# Fitting a nanobody to aromatic rings and loose ends

How does a binder grip a site that is part helix and part loop, with greasy rings to cover and polar groups to satisfy? That is the problem posed by this target, a CHC2-type zinc finger domain-containing protein from a Planctomycetota bacterium.

Target: MPGVDFDLLRSEITMQQVLDEIGFRATHRDGDQLRGPCQVHGSTSPHSRACSVNLREGRYYCHKCKSHGNQLELYAAVKNTTVYQAAVDLCHALGRDVPWITRW

Starting nanobody: EVQLVESGGGLVQPGGSLRLSCAASGGAIRDYVMGWFRQAPGKEREFVAAILVVLGPTAYADSVKGRFTISADNSKNTAYLQMNSLKPEDTAVYYCAKRDYRGNIDWGQGTLVTVSS

Predicted structure:
Amino acid sequence: MPGVDFDLLRSEITMQQVLDEIGFRATHRDGDQLRGPCQVHGSTSPHSRACSVNLREGRYYCHKCKSHGNQLELYAAVKNTTVYQAAVDLCHALGRDVPWITRW
Amino acid sequence: EVQLVESGGGLVQPGGSLRLSCAASGGAIRDYVMGWFRQAPGKEREFVAAILVVLGPTAYADSVKGRFTISADNSKNTAYLQMNSLKPEDTAVYYCAKRDYRGNIDWGQGTLVTVSS
Repeated sequence: MPGVDFDLLRSEITMQQVLDEIGFRATHRDGDQLRGPCQVHGSTSPHSRACSVNLREGRYYCHKCKSHGNQLELYAAVKNTTVYQAAVDLCHALGRDVPWITRW
Repeated sequence: EVQLVESGGGLVQPGGSLRLSCAASGGAIRDYVMGWFRQAPGKEREFVAAILVVLGPTAYADSVKGRFTISADNSKNTAYLQMNSLKPEDTAVYYCAKRDYRGNIDWGQGTLVTVSS
């Protein structure tokens, strides 16, 4: 079966690594909770706090466009691609092997 | 939610060919692994073929390798199963399936293929 081990990727690639890859710039930080411009819909203000990110939980939410999910879904949404392609691209950007799986 | 509708089943002689279609609506097939399964009377549903649409890799059951070809056409949002050199043992209801990256599977309603003299 053609596929990718997404559970492994979610455990090994952190939200912070994804934020670094997409160039997220927090405008507010409280511990593990970040706020900043949303790169999914493209916030027009550099002072925007529309995107909320939790580093510990590995989740994001945009209060304006309602985009949300885990770090892999964030990368896919920002790059406007499928989660499958995002997984491959992100592995390559971080210098690691893609964890292919072959069973359905 | 994505809905899957199979078509193309029918009666064919041994050695013949059929092409099955699986039209998807409500979502793009490039987001999924598209697959074909089959179930003969009195048997469990078995894997036939799959394609990871956006990246292209395919897989086949040993019993159909070399005879069946899975493909996808993104512009028509449709997956296909080209079945050549059909045998009576290929007689079954054929089901289209989609599997998302989280492992959720949705099924079509099936199309009957009968291979008989």

All structures and binding effects here are computed estimates that await experimental testing. Numbering is sequential along each chain, with no antibody scheme applied.

## 1. Leu55His

Does the Leu55His variant lose affinity for the target? Yes, predicted affinity falls sharply from the starting design.

In the binder's CDR2, Leu55 rests against target Tyr84, Val88 and Trp100. Polar histidine probably suits this hydrophobic patch poorly, though the variant has no reliable pose to confirm it.

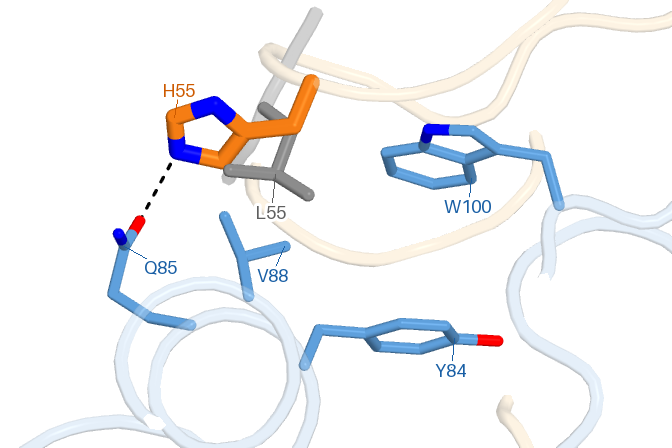
Leu55His by target Tyr84, Val88 and Trp100, with the old side chain gray, the new one orange and target residues blue. Only one of the repeated predictions is pictured each time, with dashes for its possible hydrogen bonds; the text counts only contacts that most of the models share.

## 2. Asp31Val/Val54Tyr

Would Asp31Val/Val54Tyr help or hurt the interaction? The prediction is that it hurts.

Binder Asp31 (CDR1) and Val54 (CDR2) only graze target Thr82 and Tyr84. The lost charge or added bulk could be responsible, but the modelled complex is too uncertain to say.

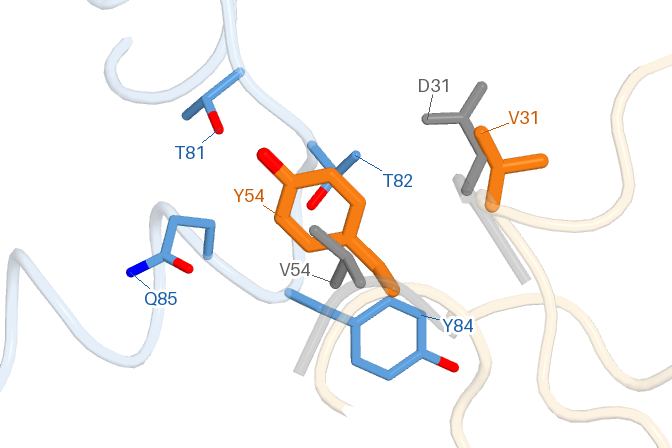
Asp31Val/Val54Tyr beside target Thr82, Tyr84 and Gln85.

## 3. Arg99Leu/Arg102Thr

Does Arg99Leu/Arg102Thr give the target a stronger partner than the current lead? No, a weaker one is predicted.

In the binder's CDR3, Arg99 lies against target Trp104, while Arg102 forms a salt bridge with target Glu73. No clear binding mode emerges without them. Losing the charge pair is a plausible cause, but neither mutation is tested alone.

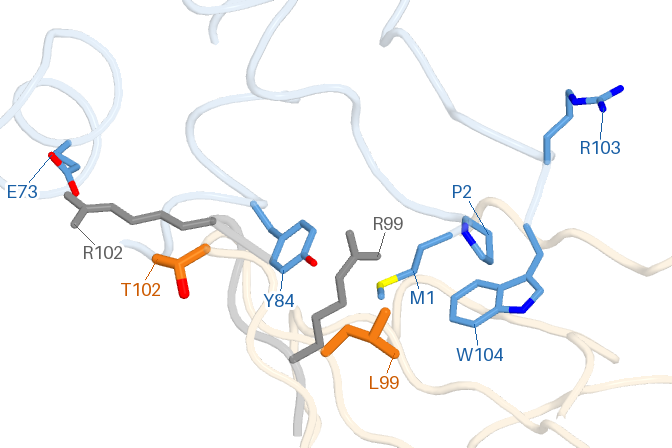
Arg99Leu/Arg102Thr with target Glu73 and Trp104.

## 4. Leu55Pro/Ile105Gln

What would you anticipate from Leu55Pro/Ile105Gln? Predicted binding improves, and this becomes the current lead.

Binder Pro55 trades leucine's hydrophobic partners for target Gln85, while CDR3 position 105 skims target Trp104 before and after. Elsewhere, binder Val33, Pro57 and Ala59 gain contacts with target Tyr84, Trp100 and Met1, respectively. Proline may stiffen CDR2 in a useful shape, although the two mutations share the credit.

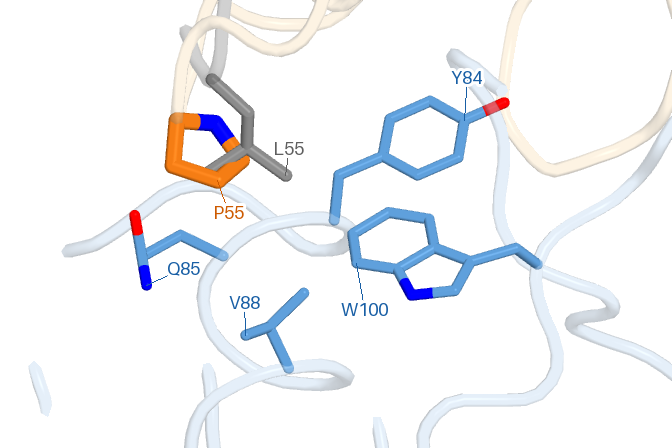
Leu55Pro among target Tyr84, Gln85, Val88 and Trp100.

## 5. Val54His

Would Val54His disrupt binding? Yes, predicted binding suffers badly.

Binder Val54 now leans on target Gln85. Histidine keeps that contact, adds a hydrogen bond to it and reaches target Thr82. These contacts do not explain the decline: an extra hydrogen bond is no guarantee of improvement.

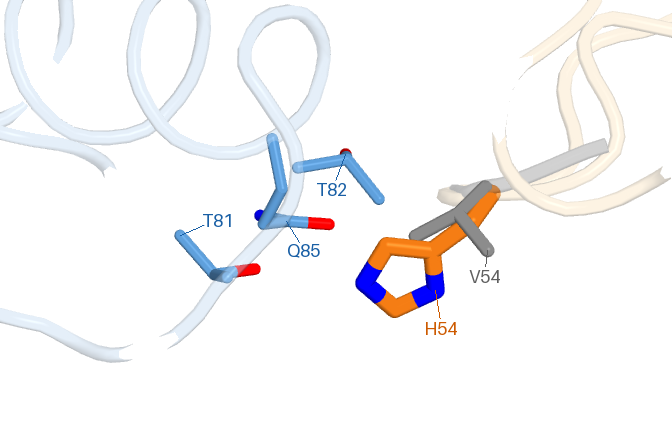
Val54His next to target Thr81, Thr82 and Gln85.

## 6. Gly35Tyr

Does the Gly35Tyr variant lose affinity? Yes, the computed loss is large.

Binder Gly35, in CDR1, has only glancing contact with target Trp104. With tyrosine, the nanobody cannot be placed with confidence. The ring may be hard to accommodate among this lead's surrounding side chains.

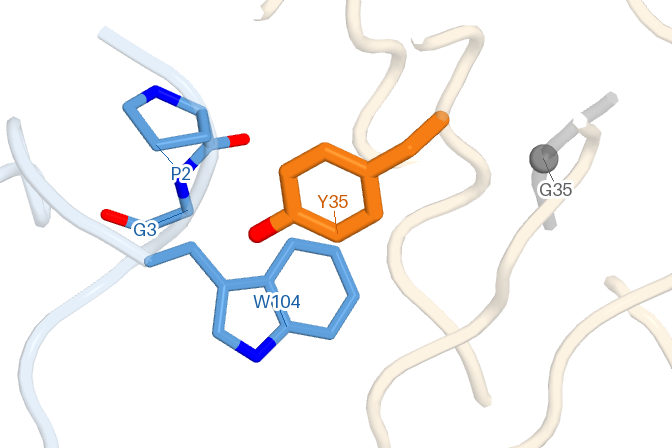
Gly35Tyr near target Pro2, Gly3 and Trp104.

## 7. Ala28Thr/Gly35Tyr

Would Ala28Thr/Gly35Tyr help or hurt? It is predicted to hurt a great deal.

Binder Ala28, also in CDR1, has no consistent target contact, and the variant's pose is again uncertain. A threonine there apparently does little to offset the tyrosine.

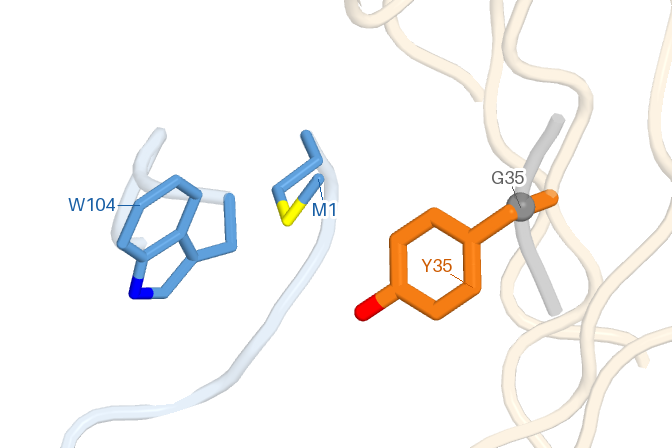
Gly35Tyr with target Met1 and Trp104.

## 8. Gly35Tyr/Val54His

Does Gly35Tyr/Val54His make a stronger partner than the current lead? No, the predicted partner is far weaker.

The binder gains bulk near target Trp104 and Gln85, and no dependable pose results. Each mutation is unfavorable alone in this lead, and neither rescues the other.

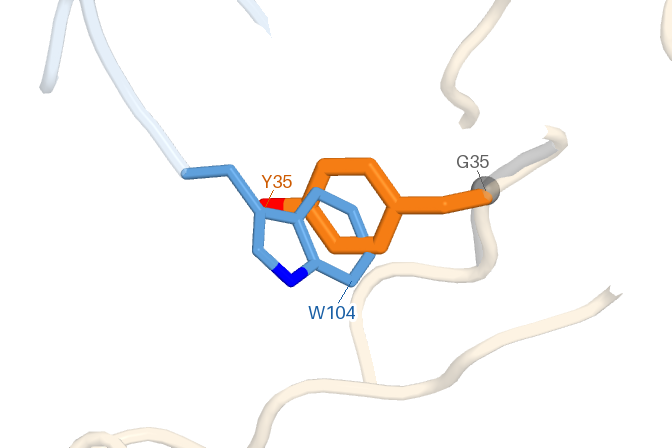
Gly35Tyr by target Trp104, with the variant laid onto the earlier design's pose.

## 9. Arg30Tyr/Pro57Ser

If you tried Arg30Tyr/Pro57Ser, what would you expect? A steep decline in modelled binding.

Binder Arg30 (CDR1) brushes target Thr82, while binder Pro57 (CDR2) sits against target Trp100. Serine gives up proline's rigidity and nonpolar ring, which could matter, but two mutations and an unresolved pose leave the cause open.

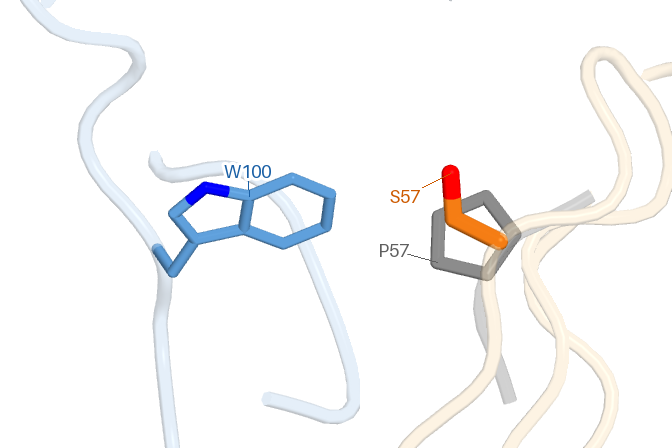
Pro57Ser beside target Trp100.

## 10. Arg30Tyr/Tyr101Lys

Would Arg30Tyr/Tyr101Lys disrupt binding? Yes, severe disruption is predicted.

Unlike the peripheral Arg30, the binder's CDR3 Tyr101 nestles among target Phe6, Glu73, Val83 and Tyr84, hydrogen bonding to the glutamate. Lysine could pair with that acid but cannot replace a broad aromatic face. That loss is the likelier cause, though it is not isolated and the variant lacks a trustworthy pose.

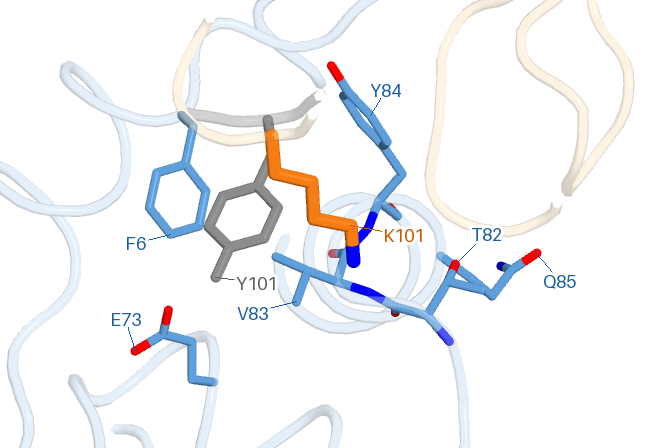
Tyr101Lys, laid onto the earlier design's pose, among target Phe6, Glu73, Val83 and Tyr84.

## 11. Ala59Trp

Does the Ala59Trp variant lose affinity? No, it gains predicted affinity and becomes the current lead.

In CDR2, binder Ala59 touches target Met1 and Pro2. Tryptophan instead spans target Pro2, Trp100 and Trp104, while binder framework residues Phe37 and Phe47 pick up target Met1 and Pro2, respectively. The large indole seems to help by bridging both ends of the target chain.

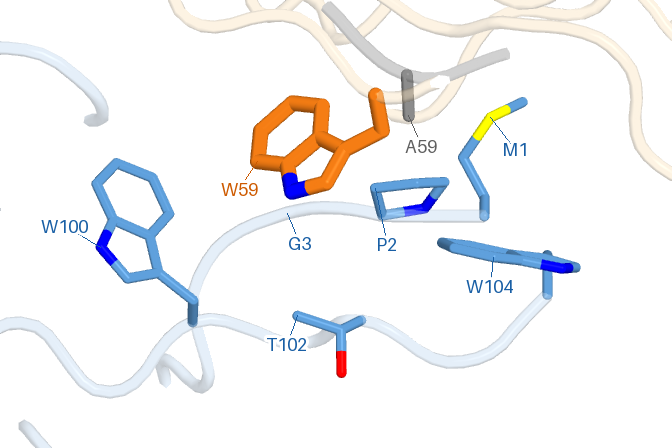
Ala59Trp among target Pro2, Trp100 and Trp104.

## 12. Pro57Ile

Would Pro57Ile help or hurt? Neither, really: predicted binding is about the same, so proline stays.

Either binder side chain lies against target Trp100, suggesting that nonpolar contact matters more here than proline's particular geometry.

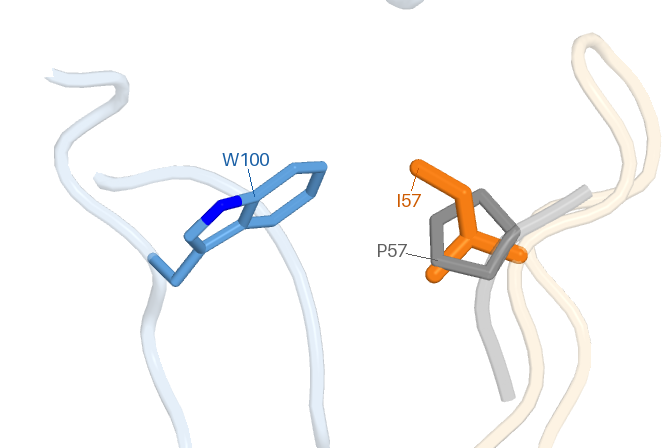
Pro57Ile beside target Trp100.

## 13. Trp59Ala/Gln105Val

Does Trp59Ala/Gln105Val offer the target a stronger partner? No, a much weaker one is predicted.

Binder Ala59 retains target Pro2 but loses both target tryptophans, and binder Phe47 lets go of that proline. New contacts, binder Val105 with target Trp104 and binder Leu52 with target Pro2, do not compensate. Given variant 11, the missing indole probably accounts for much of the drop.

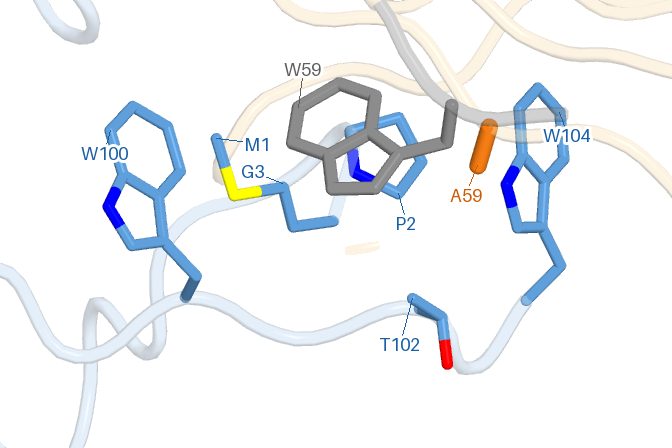
Trp59Ala with target Pro2, Trp100 and Trp104.

## 14. Asp31Val/Ala50Phe

What outcome would you anticipate for Asp31Val/Ala50Phe? A decline in computed binding.

Binder position 31 stays marginal. In CDR2, Phe50 keeps alanine's contact with target Pro2 and adds target Thr102, Arg103 and Trp104. Binder Trp59 and Arg99 also gain contacts, but binder Phe37, Phe47 and Leu52 lose target Met1, Pro2 and Trp100, respectively. The new ring may displace better packing than it creates.

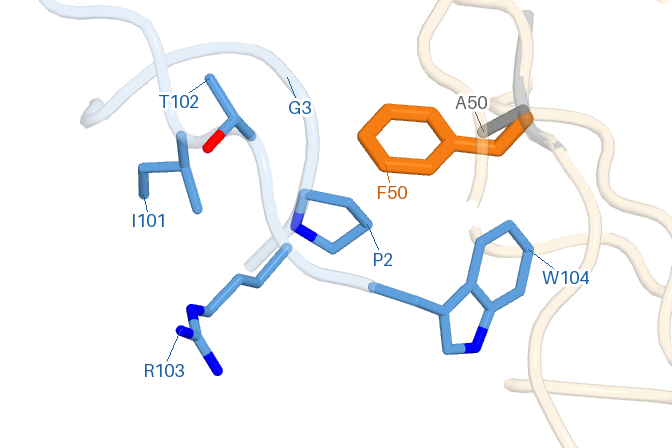
Ala50Phe near target Pro2, Thr102, Arg103 and Trp104.

## 15. Gly35Tyr/Leu52Ile

Would Gly35Tyr/Leu52Ile disrupt binding? No, it enhances predicted binding, and both mutations join the current lead.

Binder Tyr35 now covers target Met1 and Pro2 and hydrogen bonds to the proline's backbone. In CDR2, Ile52 keeps target Tyr84 and Trp100 and adds target Gly3. Binder Val54 also reaches target Thr82, and binder Gln105 meets target Met1.

Tyrosine's changed fortunes may stem from the binder's Ile52, the Trp59 acquired since variant 8, or both.

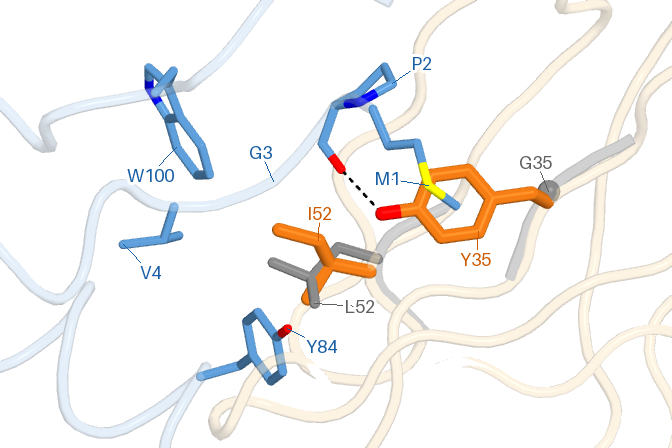
Gly35Tyr/Leu52Ile with target Met1, Pro2, Gly3, Tyr84 and Trp100.

## 16. Ile52Leu/Pro55Leu

Does the Ile52Leu/Pro55Leu variant lose affinity? Yes, predicted affinity drops, and the current lead stands.

Binder Leu52 loses target Gly3, while binder Leu55 touches target Gln85 and Val88 just as proline does. Binder Val54 releases target Thr82, and a backbone hydrogen bond to target Tyr84 shifts from binder Asp100 to Arg99. With all these side chains at 52 and 55 being nonpolar, shape probably makes the difference.

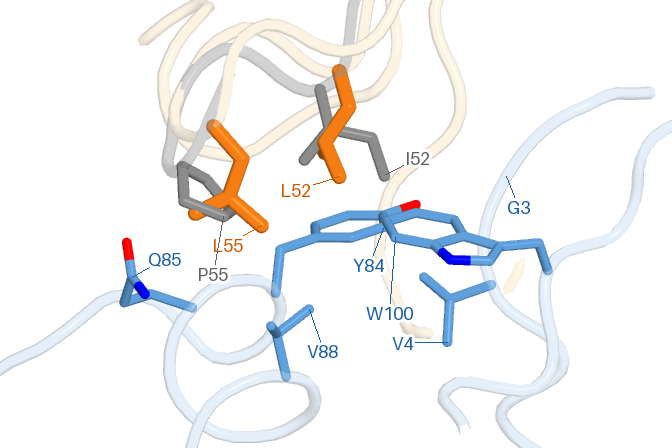
Ile52Leu/Pro55Leu with target Gly3, Tyr84, Gln85, Val88 and Trp100.

## What this target wants

Variant 15 is the overall best, carrying Gly35Tyr/Leu52Ile/Leu55Pro/Ala59Trp/Ile105Gln. Its interface is confidently modelled, and its predicted binding is far better than the starting design's.

Final nanobody: EVQLVESGGGLVQPGGSLRLSCAASGGAIRDYVMYWFRQAPGKEREFVAAIIVVPGPTWYADSVKGRFTISADNSKNTAYLQMNSLKPEDTAVYYCAKRDYRGNQDWGQGTLVTVSS

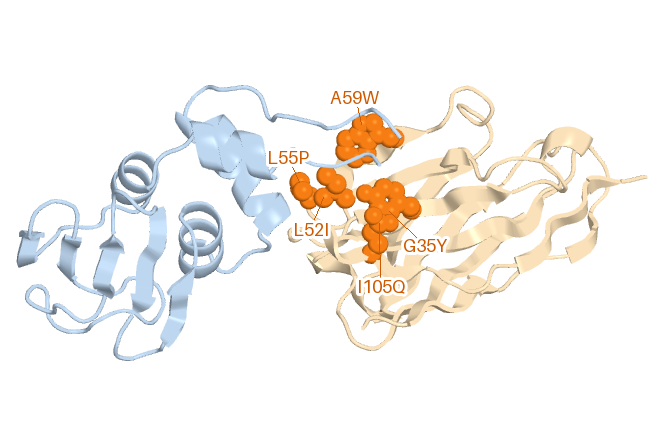
The final complex, with the target pale blue, the binder pale orange and side chains that differ from the start as orange spheres.

The predictions favor aromatic cover for the target's chain ends, supplied by binder Tyr35, Phe37, Phe47 and Trp59. Only Trp59 has its benefit isolated, and Tyr35 depends on its surroundings.

Across the target's Tyr84, Gln85, Val88 and Trp100, they favor compact nonpolar binder residues: Ile52, Val54, Pro55, and proline or isoleucine at 57. At target Glu73, they favor keeping binder Tyr101's hydrogen-bonding ring and Arg102's positive charge, though the evidence comes from paired mutations.

They disfavor histidine at binder positions 54 and 55 and, less certainly, a large ring at 50. Added bulk appears to pay when it complements the packing already in place.